Researcher: The target is the cell division protein ZapA from Chitinophagales, possibly just one domain of it.
Target sequence: MSETISINVTIGDRMYPLKIRAEDQLMVRKAEQLINQKYGDFQLRFSGQEKLDYLAMSALMNVVDLMKEHSESDGAASMVKEKLLKASQLIADGLRKV
Starting antibody, heavy-chain then light-chain, numbered sequentially along each chain: VH: DVKLVESGGGLVKPGGSLKLSCAASGFTGSYPADSWVRQTPEKRLEWVAIISNSGEVKYYSDSVKGRFTISRDNAKNTLYLQMSSLKSEDTAMYYCTRNGISSDYYVYMDYWGQGTSVTVSS VL: DIQMTQSPASLSASVGETVTITCRASGNLNNYLAWYQQKQGKSPQLLVYNADNLADGVPSRFSGSGSGTQYSLKINSLQPEDFGSYYCQHYYNGIKTFGGGTKLEIK
Every effect discussed here rests on how a structure prediction model scores the interface, so structures and outcomes alike are computed, not measured. The first design combines three heavy-chain swaps: E56K, V57T and D104Q. In CDR-H2, E56 grazes target D41 and R45, while V57 packs against D41, L44 and R45. In CDR-H3, D104 forms a salt bridge with target K51 and a backbone H-bond to Q43, but sits near the like-charged D13. What happens?

Modeller: The trio is predicted to be deleterious. The model finds no pose it trusts, so there are no new contacts to read. Losing the negative charge that pairs with K51 may contribute, but three swaps together can't be separated.

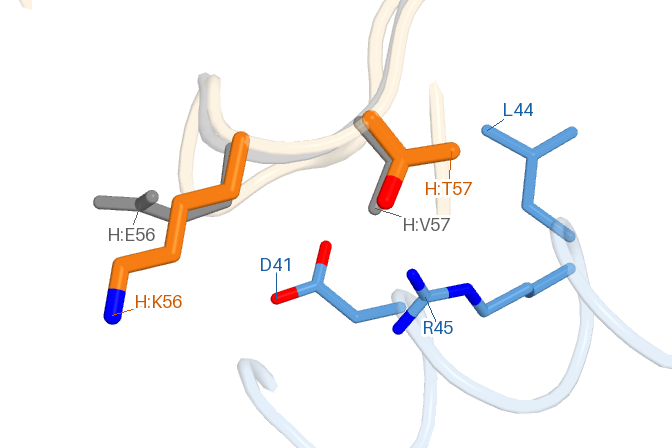
Heavy-chain V57T and E56K, with old side chains in gray, new ones in orange and target D41, L44 and R45 in blue. These views use one predicted model apiece and draw its polar contacts as dashes; a bond that most other predictions lack is treated as absent in the text.

Researcher: So the parent sequence is still the starting one. Take heavy-chain V57F alone, replacing the valine that packs on D41, L44 and R45 with a large aromatic.

Modeller: It scores below the parent sequence, again without a reliable placement. Phenylalanine is probably too bulky for the space valine fills.

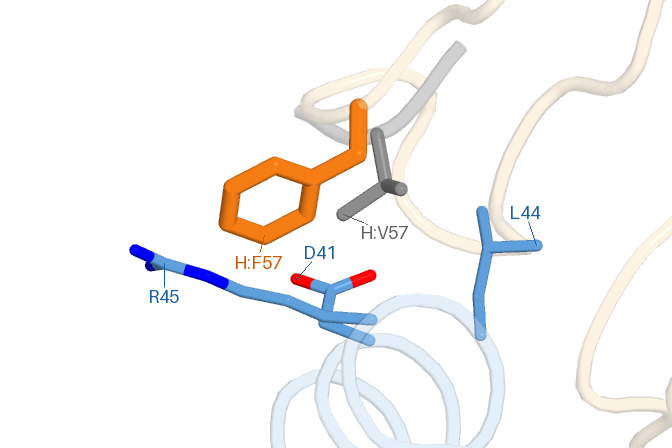
Heavy-chain V57F beside target D41, L44 and R45.

Researcher: Next, three swaps across both chains: heavy-chain I50T, light-chain Y32K and light-chain G94A. I50, in CDR-H2, packs on target L44. Y32, in CDR-L1, only brushes G48, and G94, in CDR-L3, makes a backbone H-bond to S47.

Modeller: This design underperforms in silico, and its binding pose is left unresolved. Threonine is more polar than isoleucine and may suit L44 less well, though any of the three could be responsible.

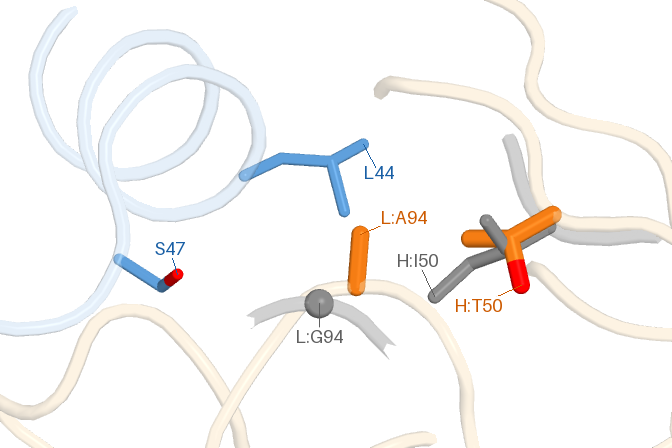
Heavy-chain I50T and light-chain G94A laid onto the parent pose, near target L44 and S47.

Researcher: What about heavy-chain S54D by itself? This CDR-H2 serine packs on target Q37 and H-bonds to D41.

Modeller: The swap is predicted to diminish binding, with no dependable pose to inspect. Aspartate is larger than serine, and this spot may have little room to spare.

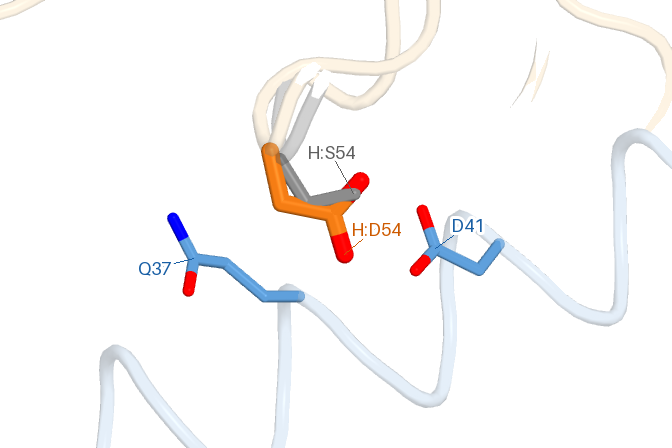
Heavy-chain S54D laid onto the parent pose, with target Q37 and D41.

Researcher: Back to position 57, now with heavy-chain V57L. Leucine is greasy like the valine that packs on D41, L44 and R45, only larger.

Modeller: The modelled interface deteriorates, and the model can't place the variant with confidence. Leucine keeps the greasy character but adds bulk, so size is a reading that fits both V57L and V57F.

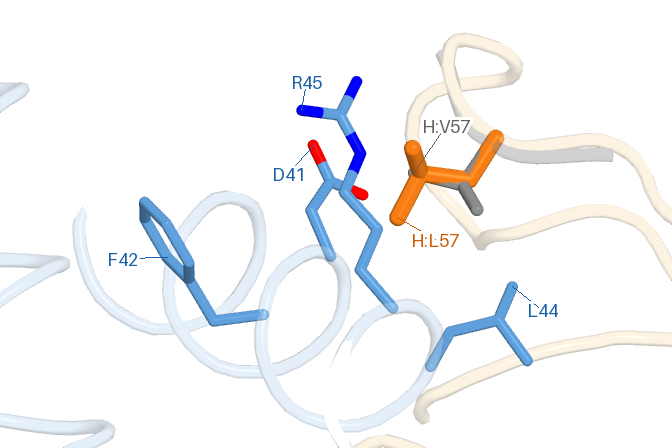
Heavy-chain V57L laid onto the parent pose, with target D41, F42, L44 and R45.

Researcher: Now three heavy-chain swaps at once: S30K, S54D and E56D. S30, in CDR-H1, packs on and H-bonds to target N36. S54 contacts Q37 and D41, and E56 skims D41 and R45.

Modeller: Together they score below the parent sequence, and no trustworthy complex emerges. S54D already did so alone, so it may account for much of this. The effects of S30K and E56D remain unknown.

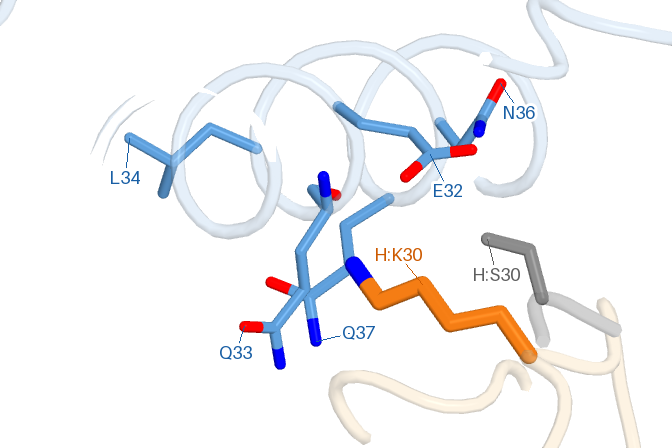
Heavy-chain S30K laid onto the parent pose, near target E32, Q33, L34, N36 and Q37.

Researcher: Consider a CDR-H2 pair, heavy-chain S52D and Y59R. S52 H-bonds to target D41, and Y59 packs on L44.

Modeller: The pair is predicted to be deleterious, with the binding arrangement left uncertain. S52D would put a negative charge near the negative D41, a plausible cost, but Y59R came with it and may matter as much.

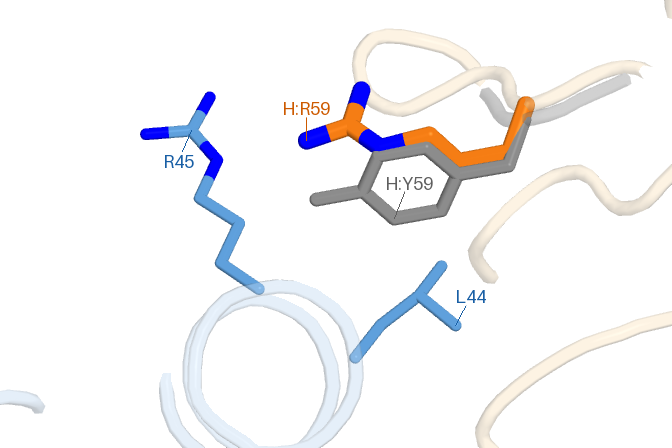
Heavy-chain Y59R laid onto the parent pose, with target L44 and R45.

Researcher: A light-chain swap alone: N93Y. This CDR-L3 asparagine makes only marginal contact with target S47. Does a big aromatic ring gain more?

Modeller: No, it underperforms the parent sequence in silico, and the prediction offers no firm pose. The ring may simply be too large beside S47.

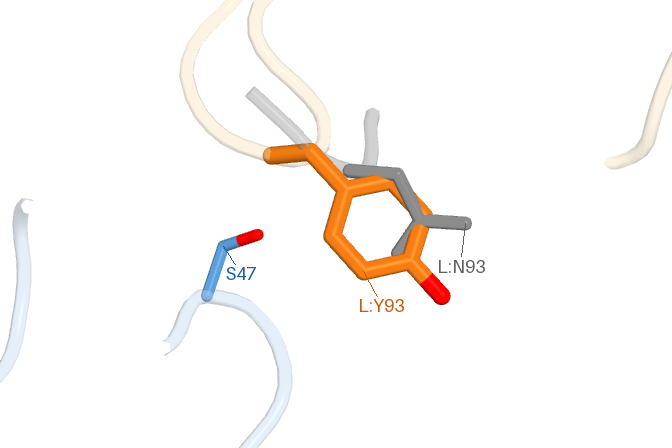
Light-chain N93Y laid onto the parent pose, next to target S47.

Researcher: Another trio: heavy-chain S30K and S54D with light-chain G94P. The old residues touch N36, then Q37 and D41, then S47 through the backbone of G94.

Modeller: The modelled interface worsens, and its geometry can't be relied on. S54D is a known liability here. Proline's rigid ring might also disturb the backbone contact at 94, but this design doesn't test that separately.

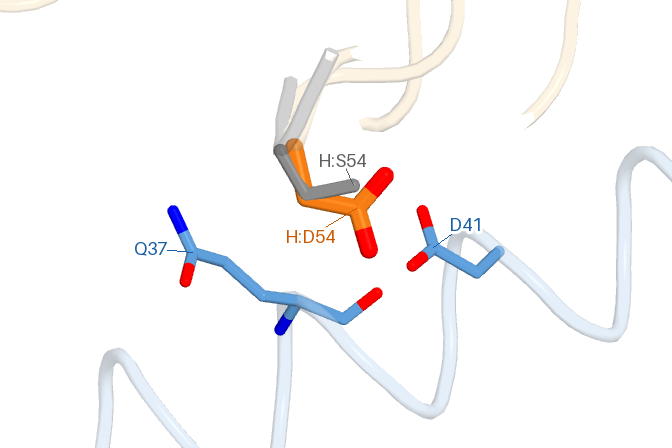
Heavy-chain S54D laid onto the parent pose, with target Q37 and D41.

Researcher: Keep G94P in the light-chain, and add heavy-chain N53D and N99E. N53, in CDR-H2, H-bonds to target Q37. N99, in CDR-H3, has no steady target contact, and G94 has its backbone H-bond to S47.

Modeller: That combination is predicted to diminish binding, without a clear pose. Two extra negative charges may suit this surface poorly, but blame can't be assigned among the three.

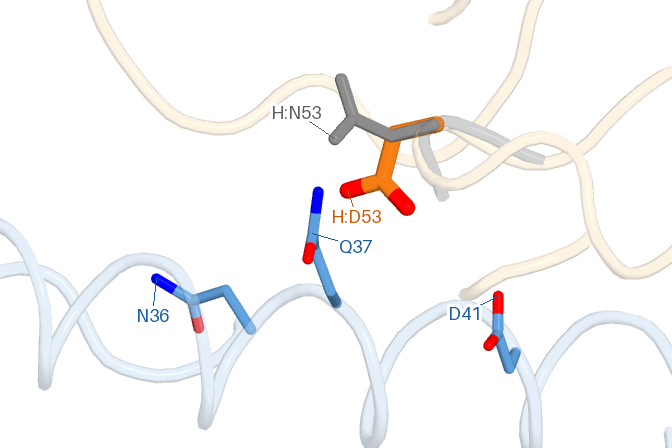
Heavy-chain N53D laid onto the parent pose, with target N36, Q37 and D41.

Researcher: Heavy-chain Y59K, then, as a single swap. The tyrosine packs on target L44.

Modeller: It scores below the parent sequence, and the model doesn't commit to a pose. Lysine lacks the aromatic ring that rests on L44, which is the likely loss.

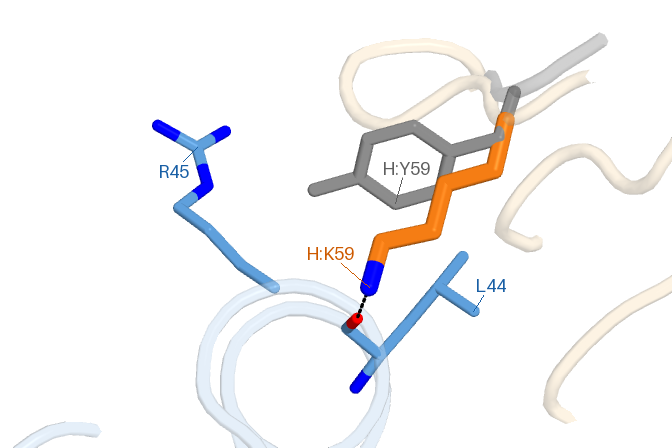
Heavy-chain Y59K beside target L44 and R45.

Researcher: Three more heavy-chain swaps: S52T, V57A and D104E. S52 H-bonds to target D41, V57 packs on D41, L44 and R45, and D104 pairs with K51 while lying close to D13.

Modeller: The trio is predicted to be deleterious, and its pose is too uncertain to interpret. Alanine is smaller than valine and may fill the space at 57 less well. Whether the other two swaps help or hurt is hidden.

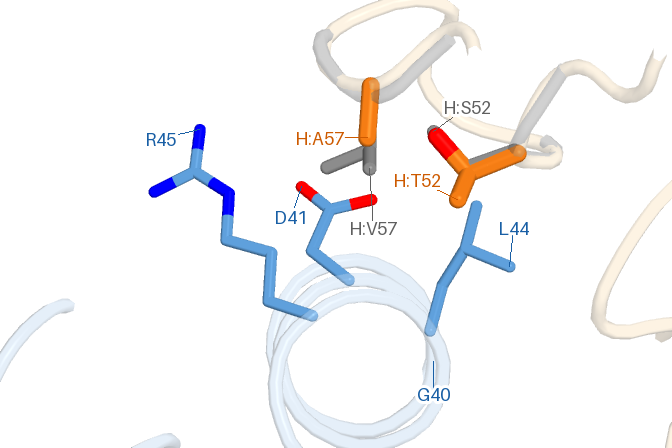
Heavy-chain V57A and S52T laid onto the parent pose, near target G40, D41, L44 and R45.

Researcher: Does heavy-chain S54N fare differently from S54D? The serine still contacts Q37 and D41, and asparagine carries no charge.

Modeller: It also underperforms in silico, with no settled pose. Removing the charge doesn't rescue the position, so the larger side chain is the explanation that fits both swaps.

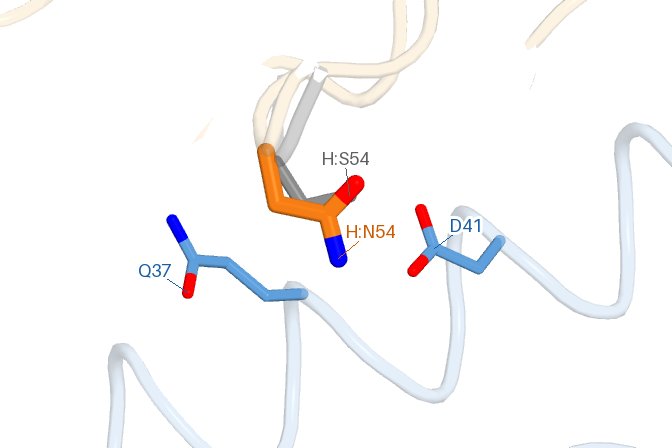
Heavy-chain S54N laid onto the parent pose, with target Q37 and D41.

Researcher: The parent sequence is still the original. Now two CDR-H3 swaps, heavy-chain Y105G and V107F, at positions where neither old residue has a steady target contact.

Modeller: The pair outperforms the parent sequence by a large margin in silico, and both swaps are carried forward. The pose shifts. F107 packs on target Q43 and L44, while G105 lightly touches Q43, S47 and Y54. I101 now packs on Q43, S103 packs on K51, and D104 gains a backbone-to-backbone H-bond with G48. S30 loses N36, and D104 loses its salt bridge with K51. The new aromatic contact at 107 is a likely contributor, but the swaps weren't separated.

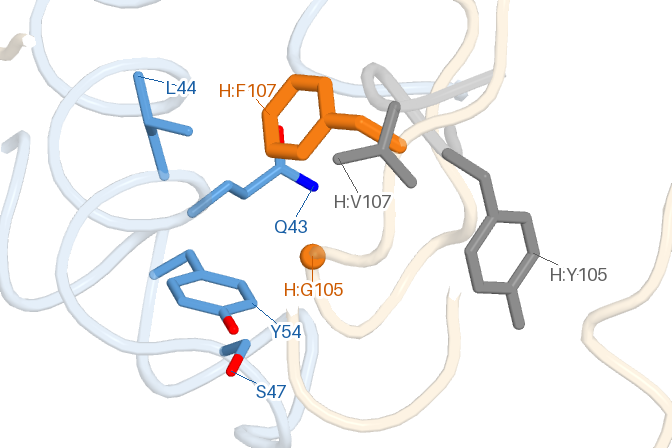
Heavy-chain Y105G and V107F, with the old binder laid onto the new pose, near target Q43, L44, S47 and Y54.

Researcher: On that new parent sequence, try heavy-chain P32N. This CDR-H1 proline scarcely meets target G40.

Modeller: The swap scores below the parent sequence, despite some new contacts: N32 packs on G40 and H-bonds to Q43. Meanwhile, heavy-chain N53 loses its H-bond to Q37. That loss may outweigh the gains, though the contacts don't settle it.

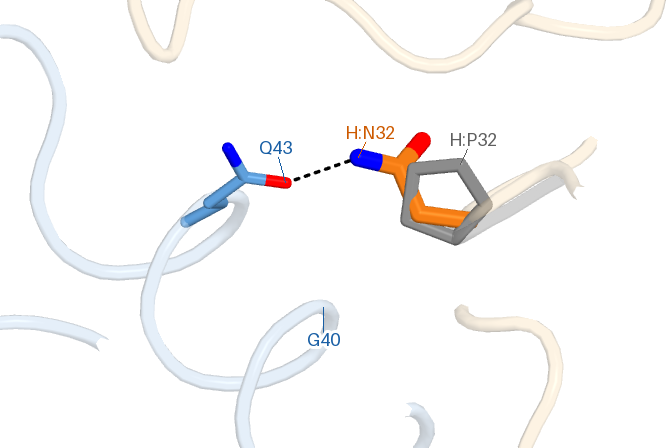
Heavy-chain P32N, with the old binder laid onto the new pose, near target G40 and Q43.

Researcher: Position 59 again, with heavy-chain Y59F. The tyrosine packs on target L44, and this swap removes only its hydroxyl.

Modeller: It is predicted to be neutral, so the parent sequence stays as it was. F59 packs on L44 and also on R45. The aromatic ring probably matters more here than the hydroxyl.

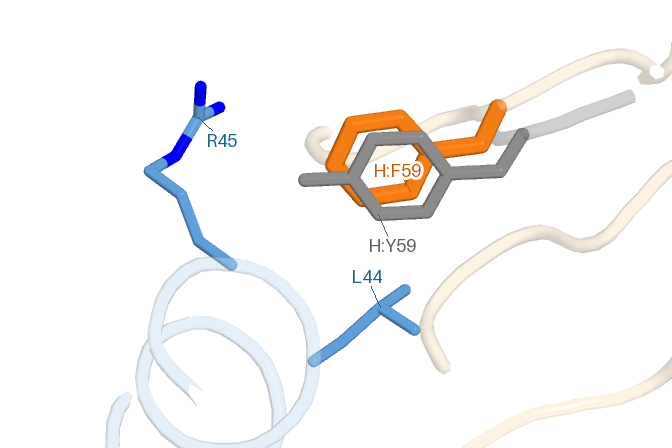
Heavy-chain Y59F beside target L44 and R45.

Researcher: And heavy-chain D104S? In the current pose, D104 packs on target G48, shares a backbone-to-backbone H-bond with it, and makes a backbone H-bond to Y54.

Modeller: The modelled interface improves, and S104 joins the parent sequence. Its listed contacts are identical to those of D104, so they don't explain the gain. Shedding a negative charge that no longer pairs with K51 is one possible reason.

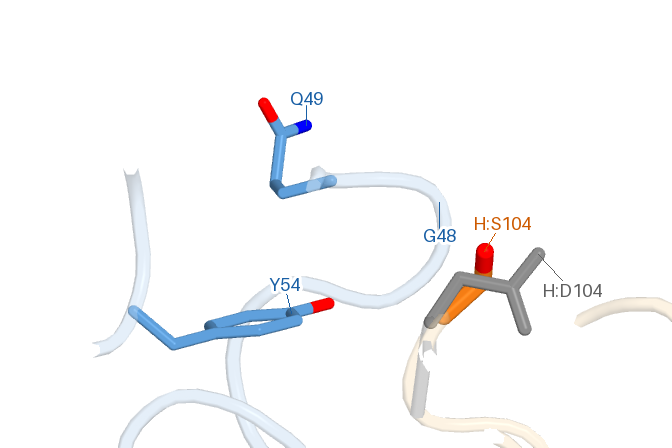
Heavy-chain D104S near target G48, Q49 and Y54.

Researcher: One more design on top of that: heavy-chain I101S and M109I with light-chain Y92H. I101 packs on target Q43. M109, in CDR-H3, and Y92, in CDR-L3, have no steady target contact.

Modeller: The trio is predicted to boost binding, and all three swaps are kept. S101 now only grazes Q43, I109 still has no steady contact, and light-chain H92 packs on S47. Elsewhere, heavy-chain Y59 adds packing on R45, G105 gains a backbone H-bond to S47, and S104 no longer packs on G48. The H92 contact may help, but no single swap can take the credit.

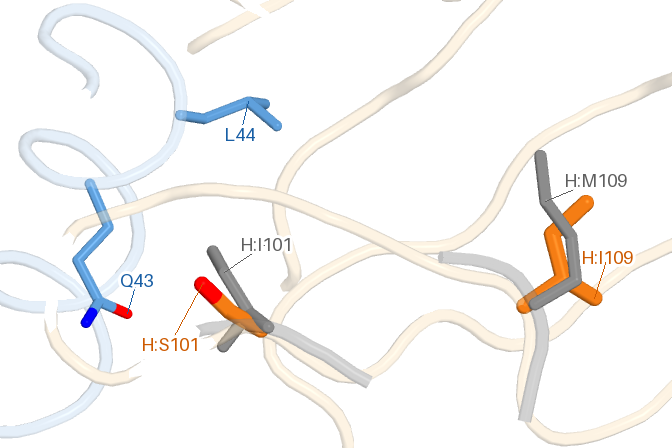
Heavy-chain I101S and M109I near target Q43 and L44.

Researcher: Which sequence ends up best?

Modeller: This last one, which scores far above the start. It carries heavy-chain I101S, D104S, Y105G, V107F and M109I, plus light-chain Y92H.
Best design, heavy-chain then light-chain: VH: DVKLVESGGGLVKPGGSLKLSCAASGFTGSYPADSWVRQTPEKRLEWVAIISNSGEVKYYSDSVKGRFTISRDNAKNTLYLQMSSLKSEDTAMYYCTRNGSSSSGYFYIDYWGQGTSVTVSS VL: DIQMTQSPASLSASVGETVTITCRASGNLNNYLAWYQQKQGKSPQLLVYNADNLADGVPSRFSGSGSGTQYSLKINSLQPEDFGSYYCQHYHNGIKTFGGGTKLEIK

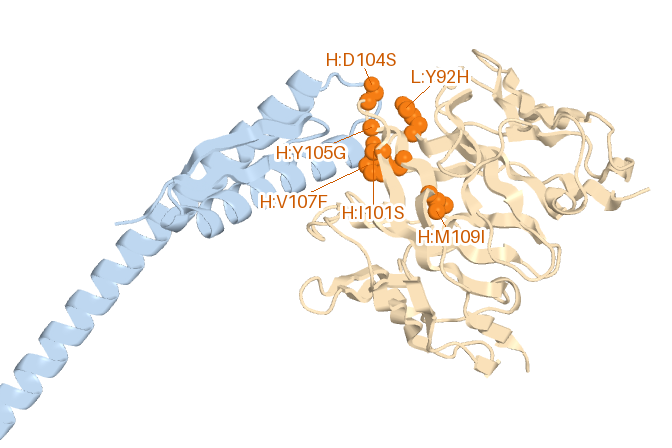
The whole final complex, with the target in pale blue, the binder in pale orange and the side chains that differ from the start as orange spheres.

Researcher: What does this target want from a binder?

Modeller: The predictions favor a heavy-chain CDR-H2 that stays compact where it meets the helix around Q37 to R45. Position 57 wants a mid-sized greasy side chain: valine packs on D41, L44 and R45, and both larger replacements tested alone score worse. Position 54 wants serine, since aspartate and asparagine each do worse alone. Position 59 wants an aromatic ring over L44; phenylalanine matches tyrosine, while lysine falls short. I50 on L44, S52 by D41 and N53 by Q37 also look worth keeping, but their swaps were tested only in combinations.

In heavy-chain CDR-H3, the predictions favor F107 on Q43 and L44, together with G105. Around them, the backbone of residues 102 to 105 H-bonds to Q43, G48, Y54 and S47. Serine beats aspartate at 104 in this pose, so a salt bridge with K51 isn't essential.

In light-chain CDR-L3, Y91 packs on L44 and H-bonds to its backbone, N93 H-bonds to S47, and H92 packs on S47. Tyrosine at 93 is best avoided, at least on the evidence from the starting pose. Changes at G94 appear only in losing combinations, so caution there is reasonable but unproven.

Above all, avoid extra bulk at heavy-chain 54 and 57, and don't judge a swap by its own new contacts alone: P32N gains two and still scores worse.